# Helix against helix: designing a minibinder for a minor head structural protein

A tyrosine projects from a long helix of the target, a minor head structural protein, offering an aromatic face among mostly polar and charged neighbours. The starting design, a 74-residue minibinder, lays two helices against this surface.

Target sequence: MSKFESKQKRLELANKRREAEEQRRIKALYKEVTEGVLDDVASIFERLEVGGKLTYEEMAKFKRLDRLMQGITLRINGLTKRRRNELLKYLAESYSYSYEYMAYSIETTALARLNYTAITAEQIQKATSNPVTGLTLTQTLEKNRSEIIYKVQQVVTRSLVEGATYGQMAKVLKETFDGDYKKSIRVARTEAHRIVESGKFEAVTHANRQGVIMTKKWNNVGDIRVRSKIGANHVVMQGQTRPVDEPFDLGGVQADVPGSSGVARHDIHCRCFTTYEVKEIQRKTHSDLADLTFEDWQKERLK

Starting binder: MEEEKEKLKQKIKRAQELQQQSHKAYDERFQKMMNDPNTTYEEIEEYTDQYLANQAELMKLYFEAIEKLKKLEQ

Backbone model:
């Protein structure tokens, strides 16, 4: 395995670790909110249950149902805001790391100074605001907020009419929040994957313009979940190689990198990724670059 | 008695139809708003809150009619 291939694998591993840590943070947010909702419901059961059940009649009195749903909605709104902020930070970090680590990997492989500069806030905002599926992360999470509030309203109101116990209601509420968690993680994976591939591609494109001529190669993960349908077949893309400035052909749909086609059936949940090779170096080489660590390279760049 | 039960059944059916119509209209308008570069996120949020308030009222009507019908059938 070449040193450049090894560095690209290190980048992939770092991104997988960041994804796992993000999933843990989002899960903790959902656990906190779910427990808060269940505590709100338990408190009402403690005060008002008869035979282990609440009635719609008792909950209609003194706006009890309305107050319960208002409190739950406030918790969901808080979840939505915290989740959005956390995921936006995660996407920004994923872009920046992928761009910078790839830039570092290219310079230390090609032994060339390629005039990379510090990533600006504008670059990060543009990268994280450029939706592949036609939706920004924020817009998708607002749709999820609408759906989870609707589902919880339905669960609570139905439970009161059907005479559910606390245990029955708690089970369905837990399942409802777990479903929303899974949707949020799925959205985050799709967006992070797009942004990682974009950051790598932008660093490589810059290097190519600066005289380090490179090729890109399409890789799938080689499992049963890789798309193989007519109109969205990524199995046949495995191993296809292009100059970095030429798009891949997905059967009439073009993409610079996996996740960039703008067509949902190609991009949503896509786990395919690019790897790169240096083909030619048209720059003066600097042997002192070979031994730079990523941290030292970053410090030199931010100067 | 049977006349009142039938009125409640029609109320239930109508509330369900309105819930479905409102949901469909929301999905369609949400998609259009996201594709319109002149629409702000705050406008999408306000529309979503209006949709949810409407659905909450329809849910109350639906379940109140269900409760009344159950009492008549006891």
């Amino acid at each position: 395995m070449s040193k450049f291939e090894s560095k690209q694998k290190r980048l992939e591993l770092a991104n997988k670790r960041r994804e796992a840590e993000e999933q843990r943070r989002i899960k903790a947010l959902y656990k906190e909110v779910t427990e808060g909702v269940l505590d709100d419901v338990a408190s009402i059961f403690e005060r008002l249950e008869v035979g282990g059940k609440l009635t719609y009649e008792e909950m209609a009195k003194f706006k009890r149902l309305d107050r319960l749903m208002q409190g739950i909605t406030l918790r969901i709104n808080g979840l939505t805001k915290r989740r959005r902020n956390e995921l936006l930070k995660y996407l920004a970090e994923s872009y920046s790391y992928s761009y910078e680590y790839m830039a570092y990997s290219i310079e230390t492989t090609a032994l060339a100074r390629l005039n990379y500069t510090a990533i600006t806030a504008e670059q990060i905002q543009k990268a994280t605001s450029n939706p592949v599926t036609g939706l920004t992360l924020t817009q998708t999470l607002e749709k999820n907020r609408s759906e989870i509030i609707y589902k919880v309203q339905q669960v609570v109101t139905r439970s009161l009419v059907e005479g559910a116990t606390y245990g029955q209601m708690a089970k369905v509420l837990k399942e409802t929040f777990d479903g929303d968690y899974k949707k949020s993680i799925r959205v985050a994976r799709t967006e992070a994957h797009r942004i990682v591939e974009s950051g790598k591609f932008e660093a490589v494109t810059h290097a190519n313009r600066q005289g380090v001529i490179m090729t890109k190669k399409w890789n799938n993960v080689g499992d049963i979940r890789v798309r193989s349908k007519i109109g969205a077949n990524h199995v046949v893309m495995q191993g296809q190689t292009r100059p970095v400035d030429e798009p891949f052909d997905l059967g009439g749909v073009q993409a610079d990198v996996p996740g960039s086609s703008g067509v949902a059936r190609h991009d949503i949940h896509c786990r395919c990724f690019t790897t790169y090779e240096v083909k030619e170096i048209q720059r003066k080489t600097h042997s002192d670059l070979a031994d730079l660590t990523f941290e030292d390279w970053q410090k030199e760049r931010l100067k | 008695m049977e006349e009142e039960k039938e009125k409640l059944k029609q109320k239930i059916k109508r509330a369900q139809e309105l819930q479905q119509q409102s949901h469909k209209a929301y999905d369609e308008r949400f998609q259009k708003m996201m594709n319109d570069p002149n629409t702000t996120y705050e406008e999408i949020e306000e529309y979503t809150d209006q949709y949810l308030a409407n659905q909450a009222e329809l849910m109350k009507l639906y379940f109140e009619a269900i409760e009344k019908l159950k009492k008549l059938e006891q």

Every structure and every effect on binding described here is computed, not measured.

That tyrosine, target Tyr150, meets Leu52, Gln55 and Met59 of the binder's second helix. To one side, the binder covers the target's charged Glu142, Lys143 and Arg145; to the other, it reaches target Thr157, Val161 and Tyr56. All mutations are in the binder, and each mutant is built on the running best, initially the starting design.

## 1. Leu52Ala + Gln55Thr + Lys71Val

In the model, Leu52Ala + Gln55Thr + Lys71Val renders the binder less sticky toward the target. Binder Leu52 originally rests on target Ser146, Ile149 and Tyr150, binder Gln55 shares that tyrosine, and binder Lys71 has no steady partner. The mutant cannot be placed reliably, so lost packing by the shorter side chains is only an inference.

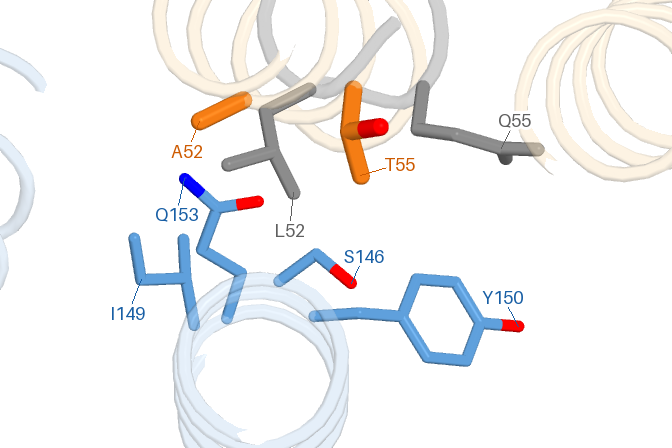
Leu52Ala and Gln55Thr beside target Ser146, Ile149, Tyr150 and Gln153, with old side chains gray, new ones orange and target residues blue. In every panel, a dashed line is a polar contact in that particular model; the text goes by what most predictions agree on, which may be fewer bonds.

## 2. Phe63Leu

Phe63Leu is worth a look, because it greatly improves predicted binding. The phenylalanine, on the second helix, lies against target Thr157, Arg158 and Val161; leucine keeps the threonine and turns to target Tyr56 and Leu160. Binder Met59 also gains target Leu65, and binder Tyr62 gains target Thr157. The smaller, branched side chain probably lets the helix settle more snugly. This mutant becomes the running best.

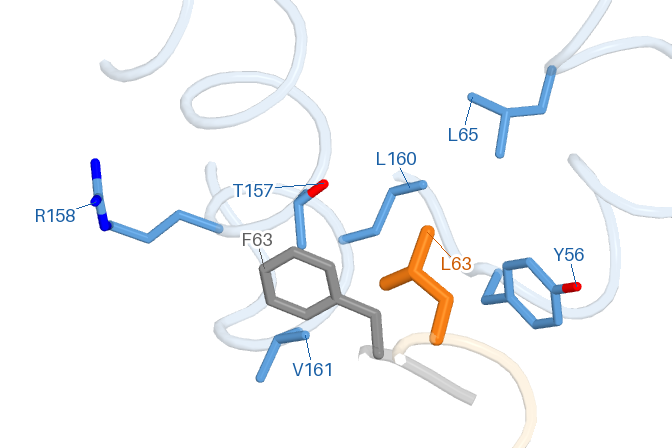
Phe63Leu among target Tyr56, Leu65, Thr157, Arg158, Leu160 and Val161.

## 3. Lys70Arg

What Lys70Arg does to predicted binding is essentially nothing. Near the end of the second helix, either side chain donates a hydrogen bond to the backbone of target Val161. Arginine also leans on that valine while binder Ile66 leaves it, perhaps an even trade. Lysine stays.

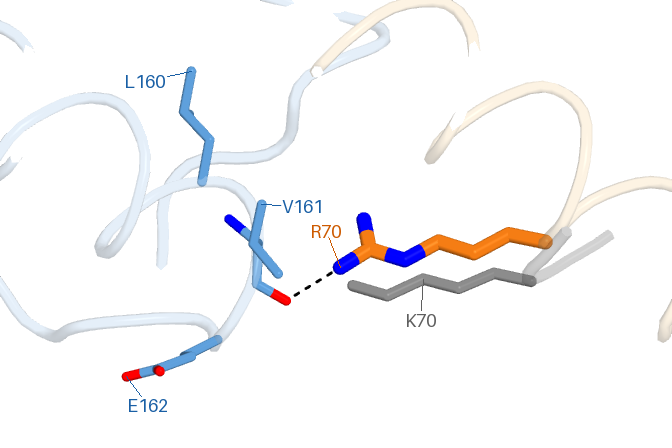
Lys70Arg beside target Leu160, Val161 and Glu162.

## 4. Gln19Val + Glu45Phe + Tyr62Leu

With Gln19Val + Glu45Phe + Tyr62Leu in place, the target is predicted to be engaged far worse than by the running best. Binder position 19, on the first helix, goes from no steady contact to grazing target Tyr150 and Gln154. Binder Phe45 trades a like-charge approach to target Glu142 for packing on target Arg145, and binder Leu62 loses target Thr157. Binder Tyr41 also gives up its hydrogen bonds to target Arg84 and Glu142. No single mutation can be blamed, and none is kept.

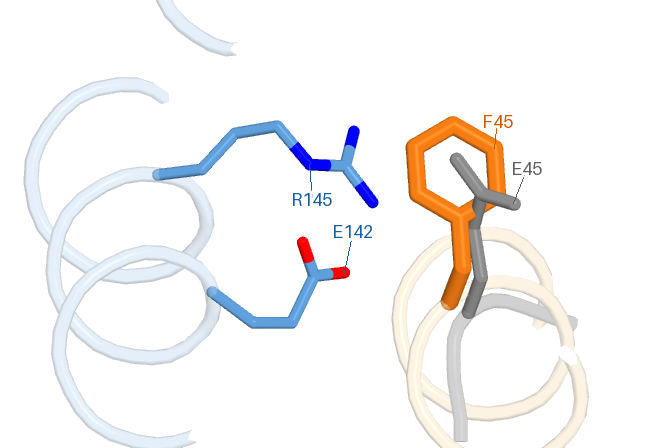
Glu45Phe beside target Glu142 and Arg145.

## 5. Glu45Gln

Predicted affinity with Glu45Gln shows no real departure from the running best. The amide removes a negative charge near target Glu142, but only brushes that residue and target Arg145, and binder Tyr41 loses its hydrogen bond to the same glutamate. Any relief of repulsion seems small or offset, and the mutation is dropped.

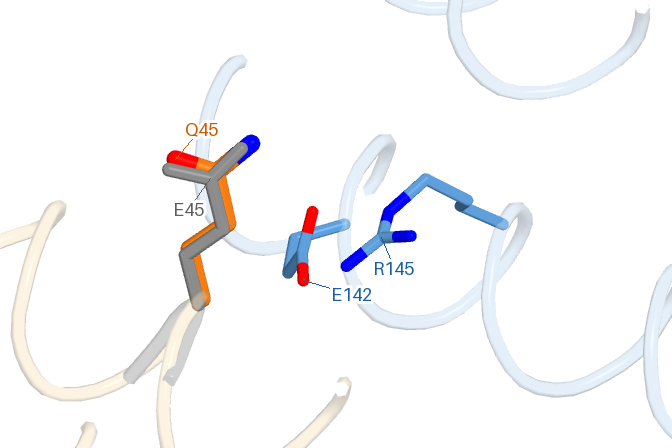
Glu45Gln beside target Glu142 and Arg145.

## 6. Leu52Ile + Met59Phe + Glu67Lys

As modelled, Leu52Ile + Met59Phe + Glu67Lys renders the binder far less sticky. Binder Ile52 keeps target Ile149 but loses target Ser146 and the backbone hydrogen bond to target Gln153. Binder Phe59 adds target Thr157 to methionine's contacts, and binder Lys67 stays on target Tyr56 while ending a like-charge pairing with target Glu57. Isoleucine's branch near the backbone may fit poorly, though its effect is not isolated. The running best stands.

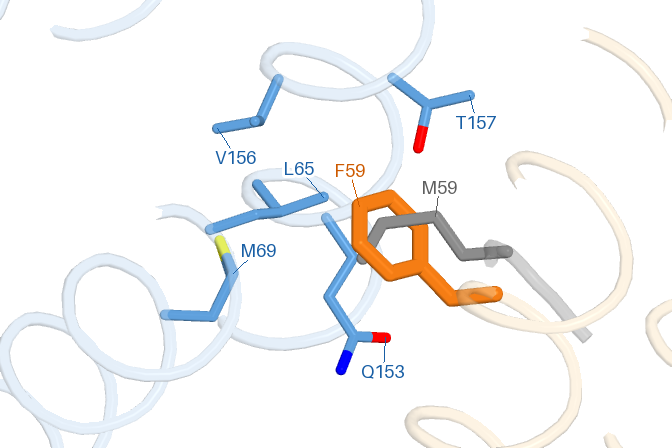
Met59Phe among target Leu65, Met69, Gln153, Val156 and Thr157.

## 7. Glu67Ser

Glu67Ser is worth a look, because it hardly moves predicted binding. Serine preserves the contact with target Tyr56 and replaces the like-charge approach to target Glu57 with a hydrogen bond. The exchange looks favorable, but water may compete for such a bond near the interface's end. It is not carried forward.

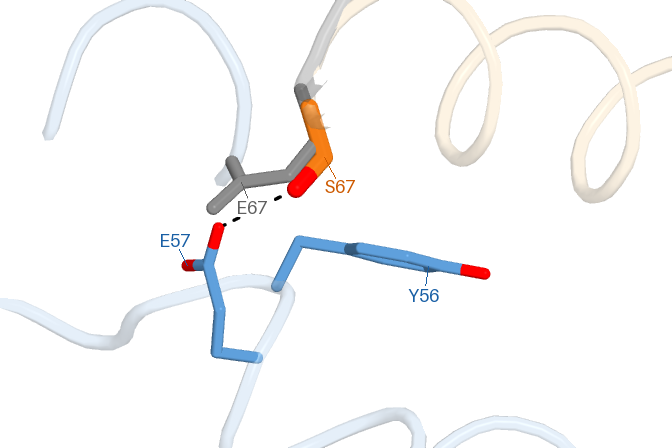
Glu67Ser beside target Tyr56 and Glu57.

## 8. Phe30Asn

What Phe30Asn does to predicted binding is reduce it sharply. The ring, on the first helix, lies against target Lys143, which asparagine scarcely reaches. That lysine also loses its packing with binder Tyr26 and its salt bridge with binder Asp27. Lysine has a long hydrocarbon stem, and covering it probably helps seat this helix. Phenylalanine stays.

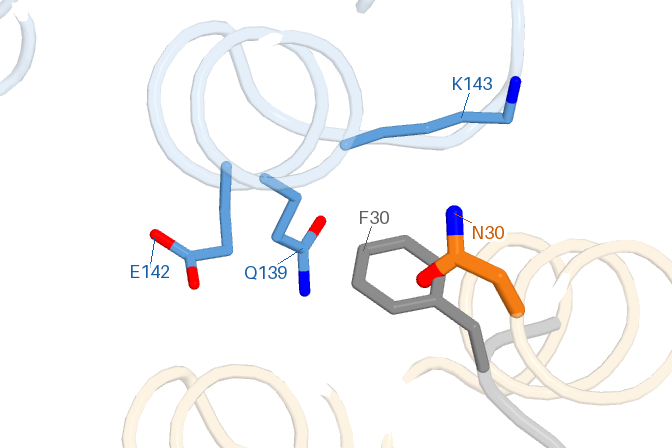
Phe30Asn beside target Gln139, Glu142 and Lys143.

## 9. Tyr26Trp + Leu52Glu + Gln55Leu

With Tyr26Trp + Leu52Glu + Gln55Leu in place, modelled engagement is far worse than with the running best. Binder Trp26 reaches target Glu147 but lacks tyrosine's hydrogen bond to target Ser146, while binder Leu55 remains on target Tyr150. Binder Glu52 gains a salt bridge to target Arg145 and a hydrogen bond to target Ser146, yet abandons target Ile149 and approaches the target's acidic Glu142. These polar contacts may not repay the lost nonpolar packing. The mutant is set aside.

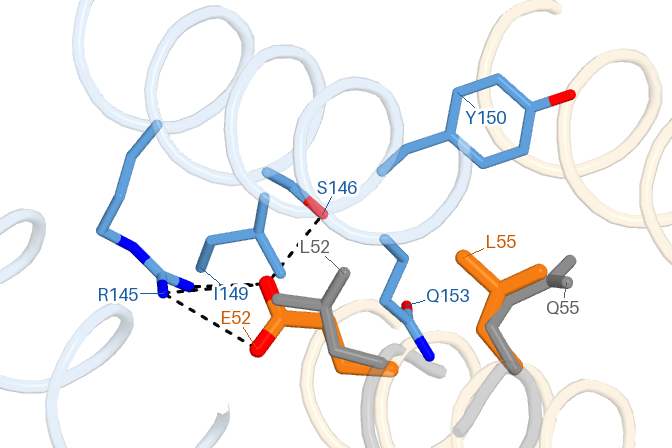
Leu52Glu and Gln55Leu against target Arg145, Ser146, Ile149, Tyr150 and Gln153.

## 10. Leu52Phe

Predicted affinity with Leu52Phe declines from the running best. The ring keeps target Ser146 and Ile149 and spreads onto target Tyr150 and Gln153, but the backbone hydrogen bond to that glutamine disappears. Binder Tyr26 and Asp27 also let go of target Lys143. Extra bulk apparently buys local contact at its neighbours' expense, and leucine stays.

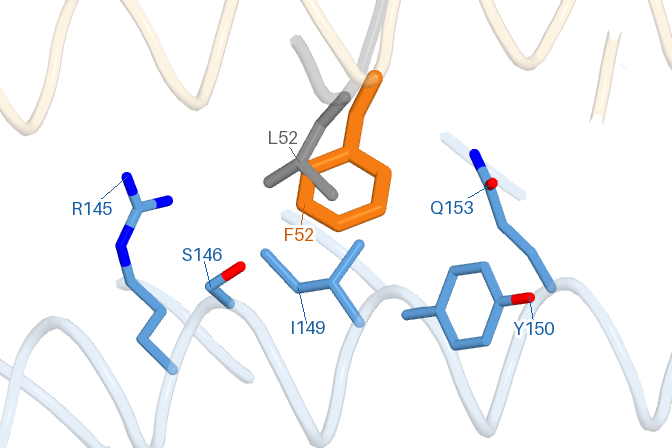
Leu52Phe against target Arg145, Ser146, Ile149, Tyr150 and Gln153.

## 11. Gln55Asn + Ala56Phe + Glu67His

In the model, Gln55Asn + Ala56Phe + Glu67His renders the binder stickier. Binder Ala56, midway along the second helix, only grazes target Gln153; phenylalanine rests against it and extends to target Leu65, Asp66 and Met69. Binder Asn55 keeps target Tyr150 and adds a hydrogen bond to target Gln153. Binder His67 lies against target Tyr56 and Glu57 without glutamate's like charge. Covering the leucine and methionine is a plausible source of the gain, but the mutations are not tested separately. All three enter the running best.

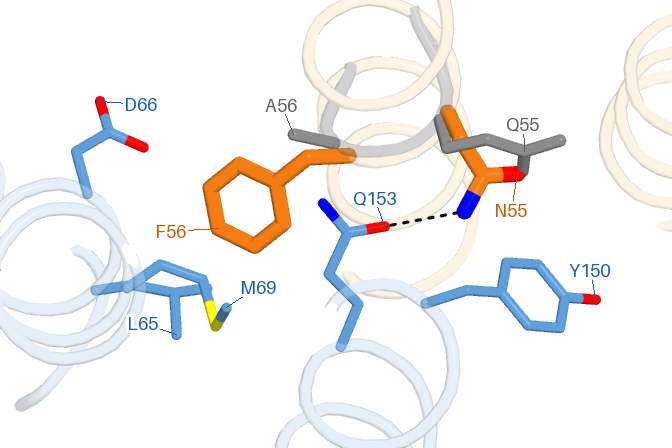
Ala56Phe and Gln55Asn among target Leu65, Asp66, Met69, Tyr150 and Gln153.

## 12. Glu45Gly + Tyr51Phe + Asn55Asp

Glu45Gly + Tyr51Phe + Asn55Asp is worth a look, because it severely impairs predicted binding. Binder Asp55 still meets target Tyr150, but target Gln153 loses its hydrogen bonds to this position and to the backbone of binder Leu52. Binder Phe51 loses tyrosine's faint contacts, and binder Gly45 only skims target Glu142 and Arg145. Both the broken bonds and glycine's tendency to loosen helices could contribute. Nothing is kept.

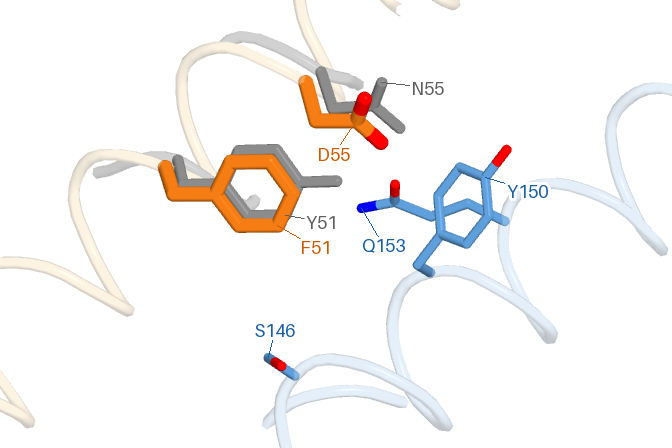
Asn55Asp and Tyr51Phe beside target Ser146, Tyr150 and Gln153.

## 13. Tyr51His + Leu52Gln + Phe56Met

What Tyr51His + Leu52Gln + Phe56Met does to computed binding is reduce it. Binder position 51 remains marginal, and binder Gln52 hydrogen-bonds to target Arg145 but leaves target Tyr150. Binder Met56 keeps phenylalanine's partners except target Gln153, while binder Asn55 loses both that glutamine and the tyrosine. A looser hold on the centre of the site may explain the decline. The running best is unchanged.

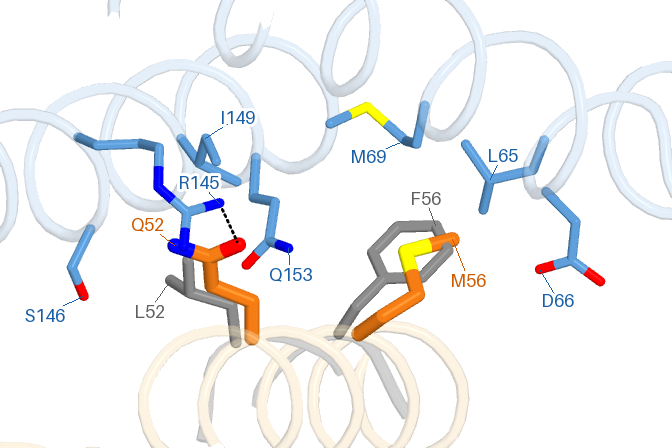
Phe56Met and Leu52Gln among target Leu65, Asp66, Met69, Arg145, Ile149 and Gln153.

## 14. Glu64Asp

With Glu64Asp in place, the target is predicted to be engaged about as well as by the running best. Glutamate hardly reaches target Tyr56, whereas the shorter aspartate hydrogen-bonds to it. The contacts do not explain why this brings no gain. Glutamate stays.

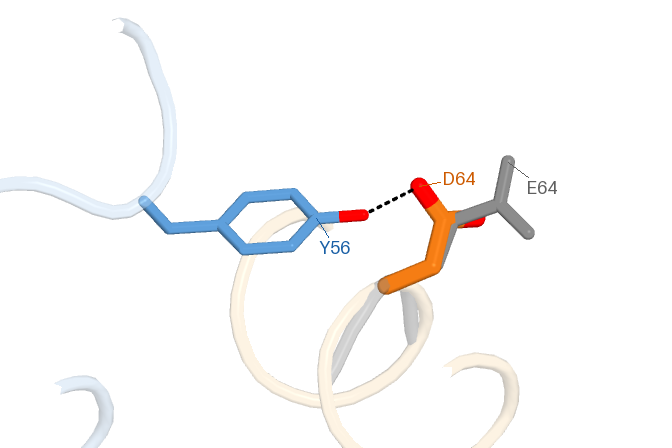
Glu64Asp beside target Tyr56.

## 15. Tyr41Leu

Predicted affinity with Tyr41Leu stays about level with the running best. Early in the second helix, leucine keeps target Thr138 but surrenders tyrosine's packing and hydrogen bonds with target Arg84 and Glu142. Binder Glu45 forms a salt bridge with that arginine, which may compensate. The mutation is not adopted.

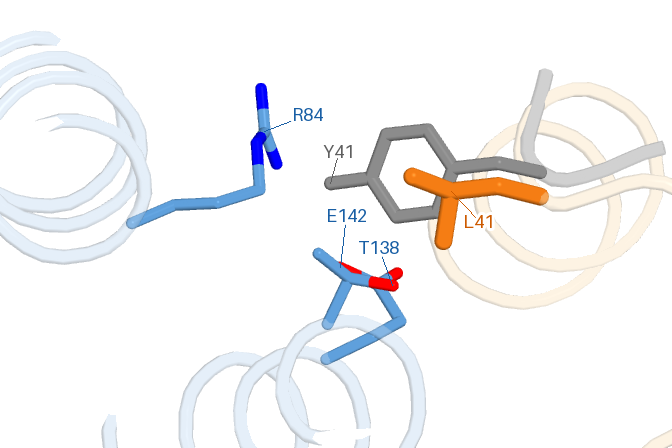
Tyr41Leu beside target Arg84, Thr138 and Glu142.

## 16. Tyr41Val + Leu52Gly + Met59Lys

As computed, Tyr41Val + Leu52Gly + Met59Lys renders the binder less sticky. Binder Val41 keeps only target Thr138, much as leucine does. Binder Gly52 preserves the backbone hydrogen bond but cannot cover target Ile149 and Tyr150, and binder Lys59 shifts from target Gln153 and Gln154 to target Thr157. Lost central packing is a likely cause, though unproven, and the mutant is discarded.

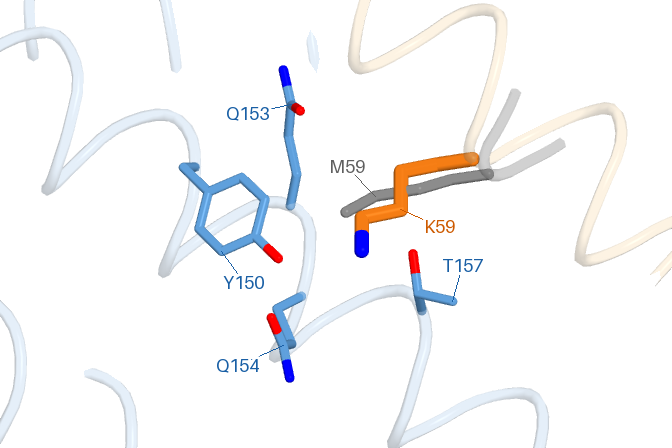
Met59Lys beside target Tyr150, Gln153, Gln154 and Thr157.

## What this target wants

The overall best is mutant 11, which carries Gln55Asn + Ala56Phe + Phe63Leu + Glu67His and is predicted to bind far better than the starting design, with a confidently modelled interface.

Final binder: MEEEKEKLKQKIKRAQELQQQSHKAYDERFQKMMNDPNTTYEEIEEYTDQYLANNFELMKLYLEAIHKLKKLEQ

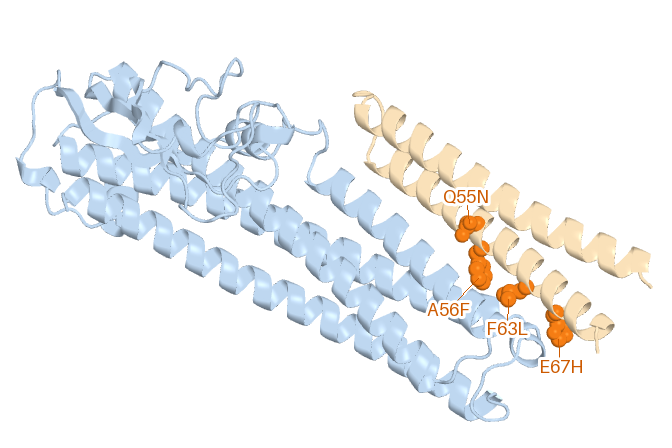
The final complex, with the target pale blue, the binder pale orange and side chains that differ from the start as orange spheres.

The predictions favor nonpolar side chains of well-matched size. Single mutations give the clearest evidence: binder position 30 prefers phenylalanine to asparagine over target Lys143, while binder positions 52 and 63 prefer leucine to phenylalanine. The first leucine covers target Ile149 and Tyr150, and the second meets target Tyr56, Thr157 and Leu160. Binder Asn55, Phe56 and His67 are favored as a group, supplying an amide for target Gln153, a ring for target Leu65 and Met69, and a nonacidic neighbour for target Glu57.

The predictions argue against replacing binder Leu52, since every mutant that does so fares worse. Changes to binder Tyr26, Met59 and Tyr62, or an acid at position 55, also accompany losses, though only in combinations. Binder positions 41, 45, 64, 67 and 70 tolerate the single mutations tried, and merely adding a hydrogen bond or removing a like charge there brings no predicted gain.